# Changing a nanobody against a DUF4920 domain-containing protein

The target is a DUF4920 domain-containing protein.

Target sequence: MKKVFLSLLVAGFTLIANAQPPAGDAKPGEWYGEKITTDGAVAINDAVAKLSDGKEKVDGKIKAKITDVCPKKGCWLKLELANGETAMVKMKDYGFFLPVAAIGKTVVIDGEMKMKTTSVAELKHYAEDAKKSKEEIAKITEPKKEIRVEAKGIVIVE

Starting nanobody, numbered sequentially along the chain: QVQLVESGGGLVQAGGSLRLSCAASGSTISSYRIGWYRQAPGKQRDFLAVIYSSGTTRYADSVKGRFTISRDNAKNTAYLQMNSLKVEDTAVYYCAAQGSDSTTPDYWGQGTQVTVSS

Nothing here is measured in an experiment; structures and binding effects alike are computational predictions.

## Step 1: Q98R

Is the Q98R variant, changed in CDR3, expected to keep, gain or lose binding to the target?

Result: It is likely to gain binding. The binder's Gln98 donates or accepts a hydrogen bond at target Thr86, whereas the longer, positive Arg98 forms a salt bridge with Asp68 on a target strand. Binder Arg33 also turns to Asp68, giving up the backbone of target Gly84.

Further along CDR3, Ser102 and Tyr107 gain hydrogen bonds to target Lys132 and Glu136, respectively, while Thr103 slips away from target Ala87 and Met88. Positive charge plausibly suits this acidic patch, though the rearrangements may share in the benefit. The Q98R variant becomes the working design.

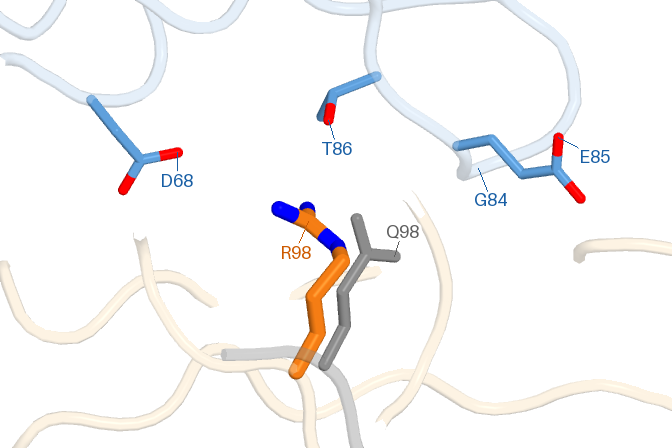
Q98R, with the old side chain in gray, the new one in orange, and target Asp68, Gly84, Glu85 and Thr86 in blue. Throughout, dashed lines are the polar contacts of just the one model drawn; the text counts only contacts that most of the models share.

## Step 2: R58Y and P105F

True or false: R58Y in CDR2 and P105F in CDR3 would together boost the binder's predicted affinity?

Result: False; predicted affinity drops sharply. Binder Arg58 has a salt bridge to target Glu80 and a hydrogen bond to the Leu81 backbone. Tyr58 has neither and simply lies against target Lys65 and Glu80. Binder Pro105 has no lasting contact, and Phe105 only grazes target Gly84 and Glu85.

New hydrogen bonds appear elsewhere, but binder Arg98 and Ser100 both leave target Asp68, and binder Asp101 loses its backbone bond to target Lys78. CDR3 seems disturbed, though neither change can be singled out. Both are dropped.

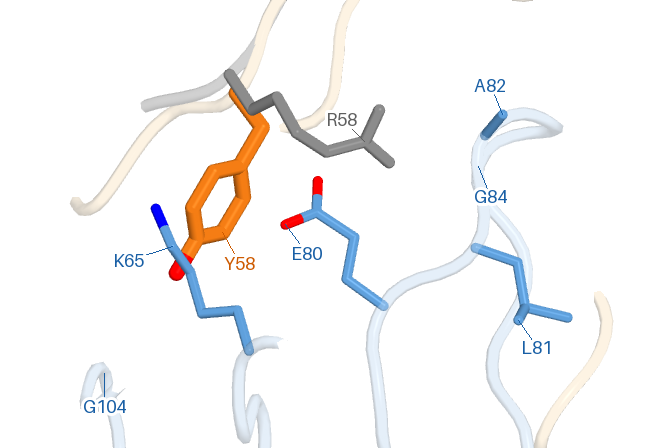
R58Y near target Lys65, Glu80 and Leu81.

## Step 3: D101Y and Y107R

In which direction does predicted affinity move with D101Y and Y107R, both in CDR3?

Result: Steeply downward. In the working design, Asp101 nestles against target Trp76 and the helix residues Tyr126, Ala127 and Ala130. It also forms a salt bridge with target Lys132 and a backbone hydrogen bond to Lys78. Binder Tyr107 bonds to target Glu136.

The variant cannot be placed reliably, so its contacts are unknown. Arginine might look a natural partner for Glu136, but any benefit cannot be separated from the loss of the charge at 101. Neither change is kept.

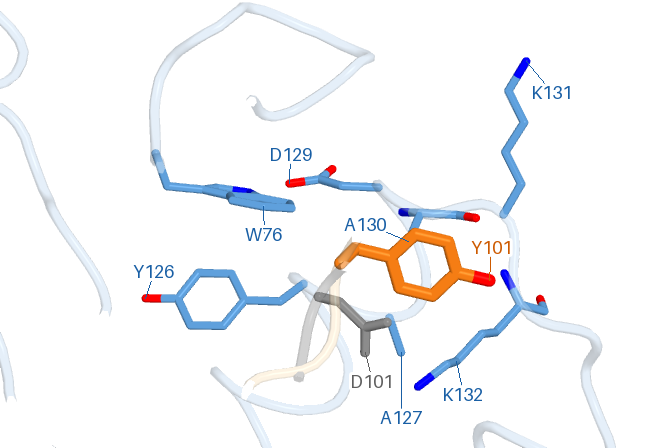
D101Y laid onto the earlier design's pose, near target Trp76, Tyr126, Ala130 and Lys132.

## Step 4: Y52L and R58I

Is binding predicted to be tighter or looser after Y52L and R58I, both in CDR2?

Result: Tighter. Binder Leu52 keeps the tyrosine's contact with target Thr67 but lacks its hydrogen bond to Glu80. Ile58 gives up the arginine's polar bonds and rests against target Lys65 and Glu80, whose side chains offer nonpolar stems beneath their charged tips.

Binder Ser54 and Thr56 now reach target Ile103 and Gly104, respectively, and Arg33 presses closer to target Asp68. Binder Arg98 leaves Asp68 and, in this design, pairs with target Glu80. Some packing is lost, between binder Gln1 and target Lys139 and between binder Thr103 and target Lys78. Smaller aliphatic side chains may let CDR2 settle closer to the target's strands, but the credit belongs to the pair. Both changes join Q98R in the working design.

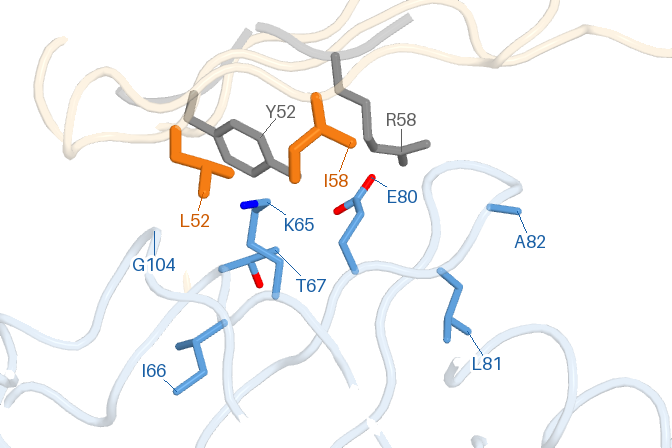
Y52L and R58I near target Lys65, Thr67, Glu80 and Gly104.

## Step 5: L52Y

Would you class L52Y, which restores the original tyrosine, as likely to be affinity-enhancing, affinity-reducing or neutral?

Result: Strongly affinity-reducing, by prediction. Binder Leu52 sits on target Thr67, and with tyrosine back, no dependable binding mode emerges. Tyr52 is accommodated in earlier designs that carry Arg58, so its effect appears to depend on its neighbours. Alongside Ile58, leucine is favored, and it stays.

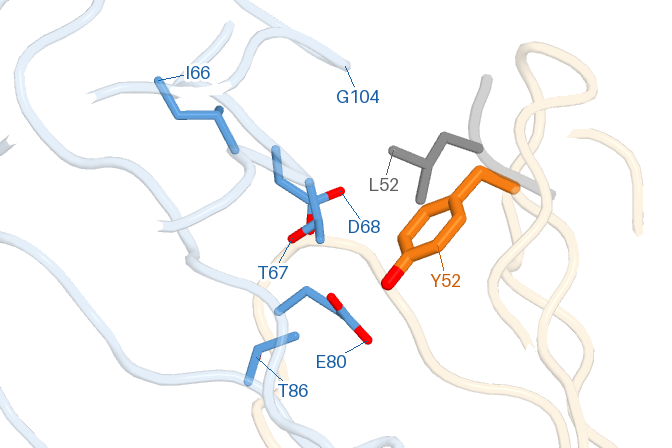
L52Y near target Thr67, Asp68 and Glu80.

## Step 6: Y107N

How is Y107N expected to compare with the working design?

Result: It probably falls far short. Binder Tyr107 forms a hydrogen bond with Glu136 on a target helix. Asparagine can also donate hydrogen bonds, but it is much shorter and may not span the gap. The ring could also help support CDR3. The variant's position on the target is too uncertain to decide between these ideas, and Tyr107 is retained.

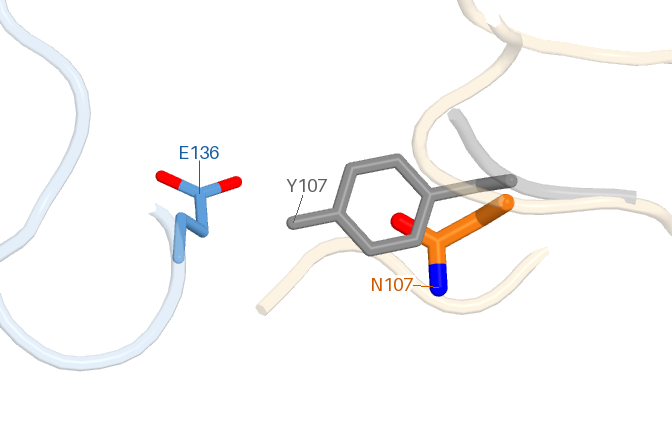
Y107N laid onto the earlier design's pose, with target Glu136.

## Step 7: I58Y

Should we expect the I58Y variant to keep, gain or lose binding?

Result: It is likely to lose a great deal. Binder Ile58 fits against target Lys65 and Glu80, while the tyrosine variant yields no trustworthy arrangement. A long, rigid ring may spoil the close seating of CDR2, in keeping with step 2, although that variant has a second change. Ile58 stays.

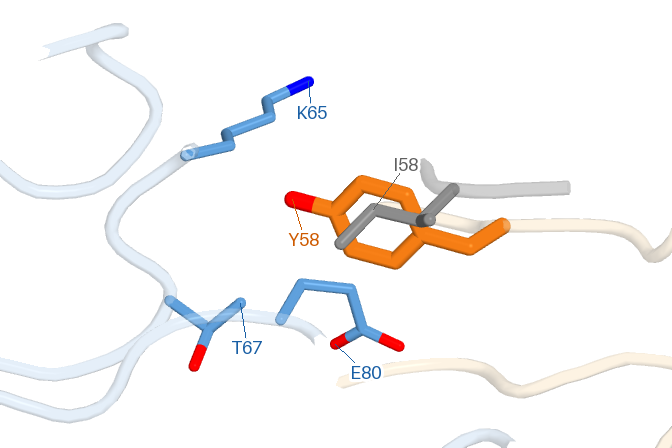
I58Y near target Lys65, Thr67 and Glu80.

## Step 8: S100Y

True or false: S100Y in CDR3 would raise predicted affinity?

Result: False; it is predicted to fall a long way. Binder Ser100 lies against target Asp68, immediately before the closely held Asp101. With tyrosine, the modelling does not settle on a complex. There may be room for only a small side chain where the loop runs so near the target. The change is discarded.

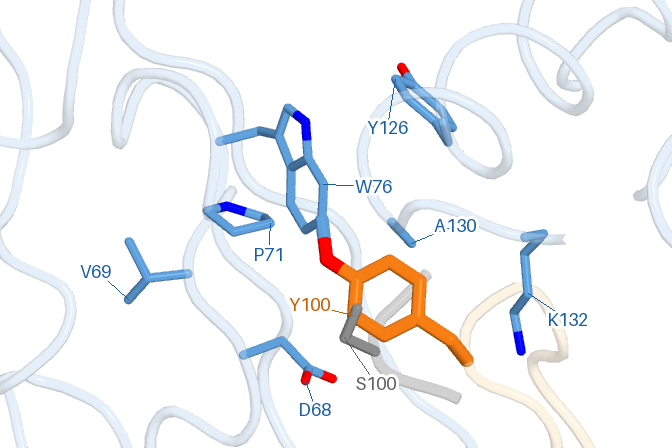
S100Y near target Asp68, Pro71, Trp76 and Tyr126.

## Step 9: D101W

Which way does computed affinity move with D101W?

Result: Far downward. Target Trp76, Tyr126, Ala127 and Ala130 make the surroundings of binder Asp101 look inviting for an aromatic ring. Yet tryptophan is much bulkier and cannot form the salt bridge to target Lys132. No reliable complex is found, so size, lost charge or both could be responsible. Asp101 is kept.

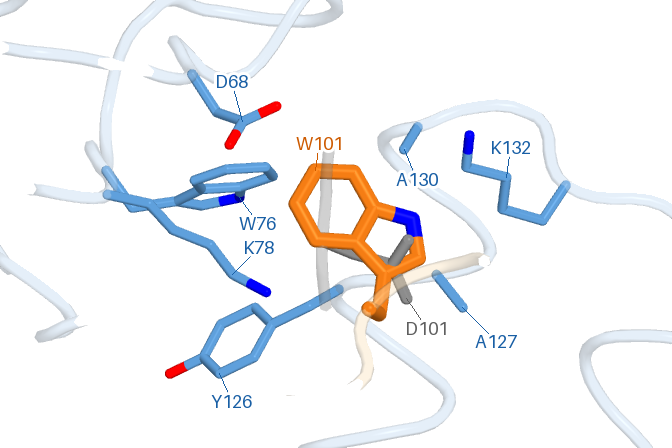
D101W near target Trp76, Lys78, Tyr126 and Lys132.

## Step 10: L52Y and I58Y

Do you expect tighter or looser binding after L52Y and I58Y together?

Result: Much looser, the prediction says. The binder's aliphatic contacts, Leu52 with target Thr67 and Ile58 with target Lys65 and Glu80, give way to an unresolved interface. Each tyrosine does poorly alone, and there is no sign that one rescues the other. The working design is unchanged.

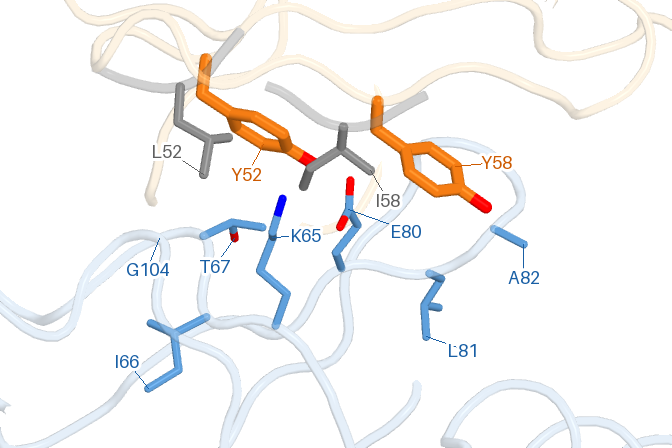
L52Y and I58Y near target Lys65, Thr67 and Glu80.

## Step 11: T103Y

Is T103Y in CDR3 predicted to be affinity-enhancing, affinity-reducing or neutral?

Result: Markedly affinity-reducing in the model. Binder Thr103 forms hydrogen bonds with target Lys78 and Glu146, and its backbone pairs with that of Thr86 on a target strand. Tyrosine also has a hydroxyl, but carries it much farther from the backbone, so it probably cannot serve the same partners. The variant has no well-defined placement to confirm this. Thr103 remains.

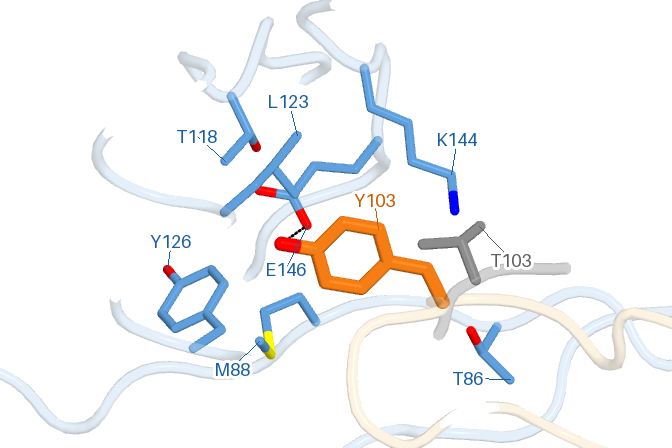
T103Y near target Thr86, Met88, Lys144 and Glu146.

## Step 12: R33S and I58Y

How should R33S in CDR1, combined with I58Y, fare against the working design?

Result: It probably underperforms by a wide margin. Binder Arg33 lies against target Asp68 and forms a salt bridge with it, but the short, neutral Ser33 hardly reaches that residue. Tyr58 touches target Lys65 and Glu80, as isoleucine does, while binder Ser54 loses target Ile103.

CDR3 shifts too. Ser100 and Ser102 gain backbone bonds to target Lys78, while Thr103 loses its bond to that lysine and leans on target Thr86. The missing salt bridge is a plausible cost, but I58Y is already unfavorable alone. Both changes are set aside.

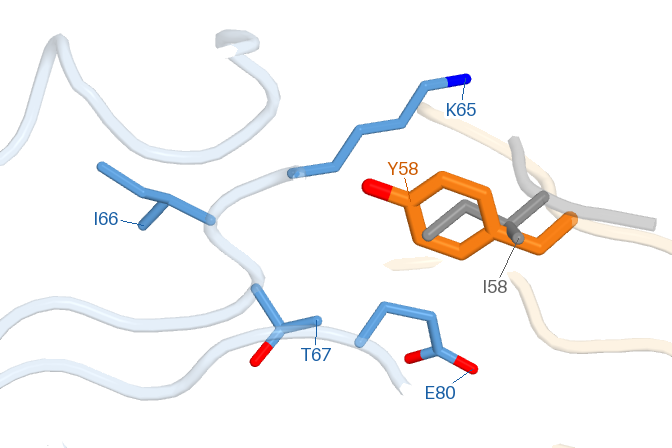
I58Y near target Lys65, Ile66, Thr67 and Glu80.

## Step 13: R33V

Is the R33V variant expected to keep, gain or lose binding?

Result: It is likely to lose heavily. Here binder position 33 changes on its own. Valine has neither the reach nor the charge that Arg33 brings to target Asp68, and the variant finds no convincing position on the target. This supports the inference that the salt bridge matters. Arg33 stays.

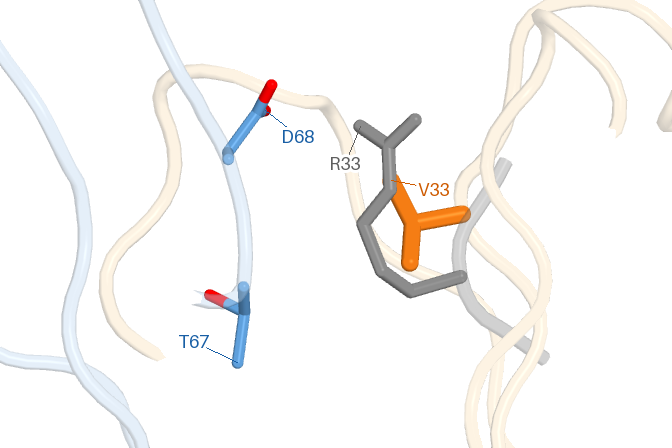
R33V near target Thr67 and Asp68.

## Step 14: S100H

True or false: S100H would improve the binder's modelled affinity?

Result: False; modelled affinity goes down substantially. Histidine could in principle form a hydrogen bond with target Asp68, which binder Ser100 touches, but the resulting complex is too uncertain to interpret. Both rings tried here do badly, which suggests limited space. Serine is retained.

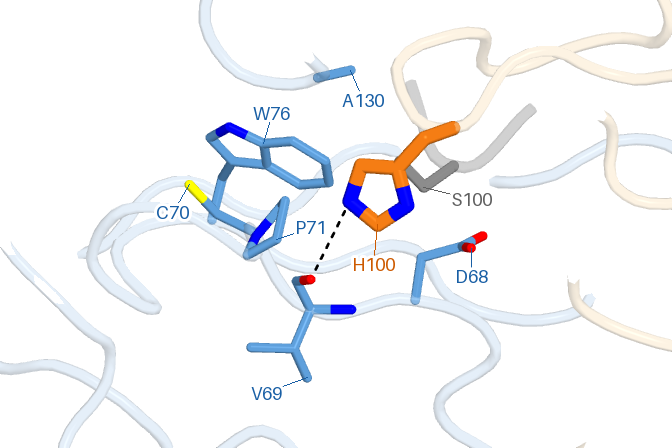
S100H near target Asp68, Val69, Pro71 and Trp76.

## Step 15: I58Y and S100Y

Where does predicted affinity go with I58Y and S100Y combined?

Result: Sharply downward. These changes put rings where binder Ile58 meets target Lys65 and Glu80 and where binder Ser100 meets target Asp68. As with either change alone, no credible binding mode appears, so the loss cannot be assigned to one loop. Neither is carried forward.

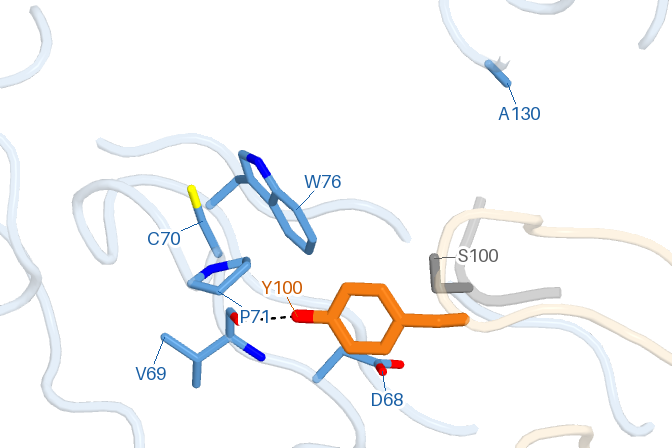
S100Y near target Asp68, Cys70, Pro71 and Trp76.

## Step 16: I58F

Is binding computed to be tighter or looser after I58F?

Result: Far looser. Binder Phe58 keeps the contacts with target Lys65 and Glu80 and even adds Thr67. However, binder Ser54 and Thr56 lose target Ile103 and Gly104, and binder Thr103 loses its hydrogen bond to target Lys78.

The ring seems to gain local contact at the expense of the wider fit. Because phenylalanine has no hydroxyl, this also suggests that tyrosine's difficulty here lies in the ring itself. Ile58 is kept.

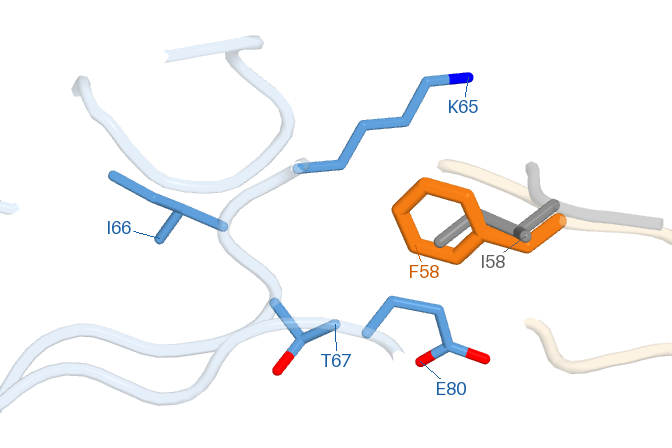
I58F near target Lys65, Ile66, Thr67 and Glu80.

## Step 17: T56E and I58Y

Would you expect T56E with I58Y, both in CDR2, to be affinity-enhancing, affinity-reducing or neutral?

Result: Predicted to be strongly affinity-reducing. Binder Thr56 touches target Lys65 and Gly104, and Ile58 shares that lysine. Glutamate might pair with its positive charge, but the variant cannot be positioned well enough to tell. Since I58Y does poorly by itself, we learn only that T56E fails to rescue it. Both are dropped.

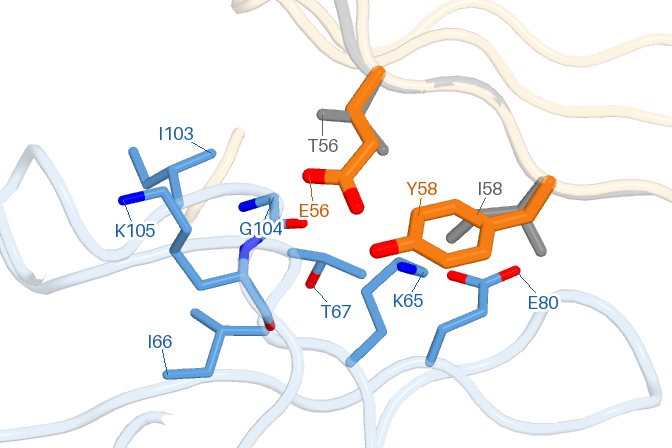
T56E and I58Y laid onto the earlier design's pose, near target Lys65, Glu80, Ile103 and Gly104.

## Step 18: D101Y

How is D101Y alone predicted to compare with the working design?

Result: It probably does much worse. Tyrosine removes the charge that binder Asp101 offers target Lys132 and adds bulk beside target Trp76 and Tyr126. No reliable placement results. The loss therefore needs no accompanying Y107R, and like D101W it suggests that this site prefers a compact, acidic side chain. Asp101 stays.

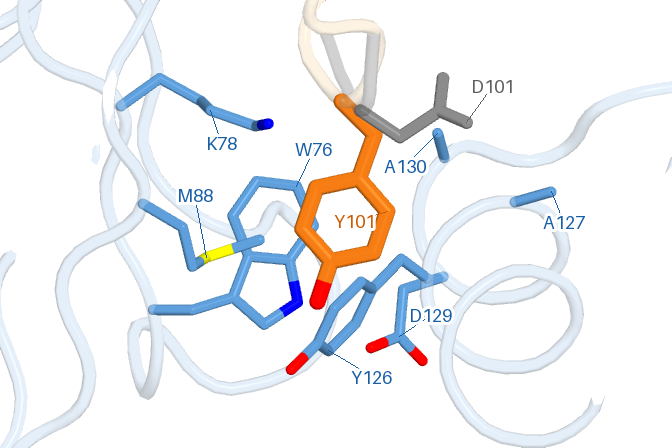
D101Y laid onto the earlier design's pose, near target Trp76, Lys78, Tyr126 and Ala130.

## The final design

The best design overall comes from step 4 and carries Y52L, R58I and Q98R. It is predicted to bind better than the starting nanobody, and its interface is modelled with confidence.

Final sequence: QVQLVESGGGLVQAGGSLRLSCAASGSTISSYRIGWYRQAPGKQRDFLAVILSSGTTIYADSVKGRFTISRDNAKNTAYLQMNSLKVEDTAVYYCAARGSDSTTPDYWGQGTQVTVSS

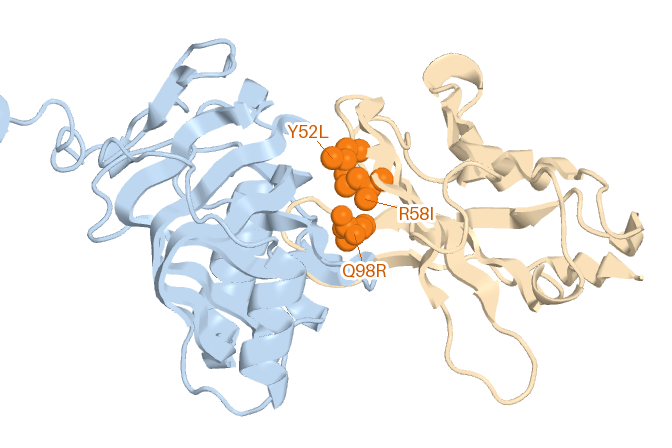
The whole final complex, with the target in pale blue, the binder in pale orange and side chains that differ from the start as orange spheres.

## What does this target want from a binder?

The predictions favor positive side chains facing the target's acidic strand residues: binder Arg33 at target Asp68, and binder Arg98 at target Glu80. In CDR2 they favor aliphatic Leu52 and Ile58 together, against target Thr67, Lys65 and Glu80, with binder Ser54 and Thr56 close to target Ile103 and Gly104.

In CDR3, the favored side chains are mostly small and polar. Ser100 lies beside target Asp68, Asp101 pairs with target Lys132, and Thr103 bonds to target Lys78 and Glu146. Tyr107 supplies a longer reach to target Glu136. Binder Phe47, Ser102, Thr104 and Asp106 also contact the target, but no step tests them.

The predictions argue against shortening binder Arg33 or Tyr107, against aromatic rings at 58, 100, 101 and 103, and against tyrosine at 52 alongside Ile58. On this surface, they favor matched charges and a close fit over added bulk.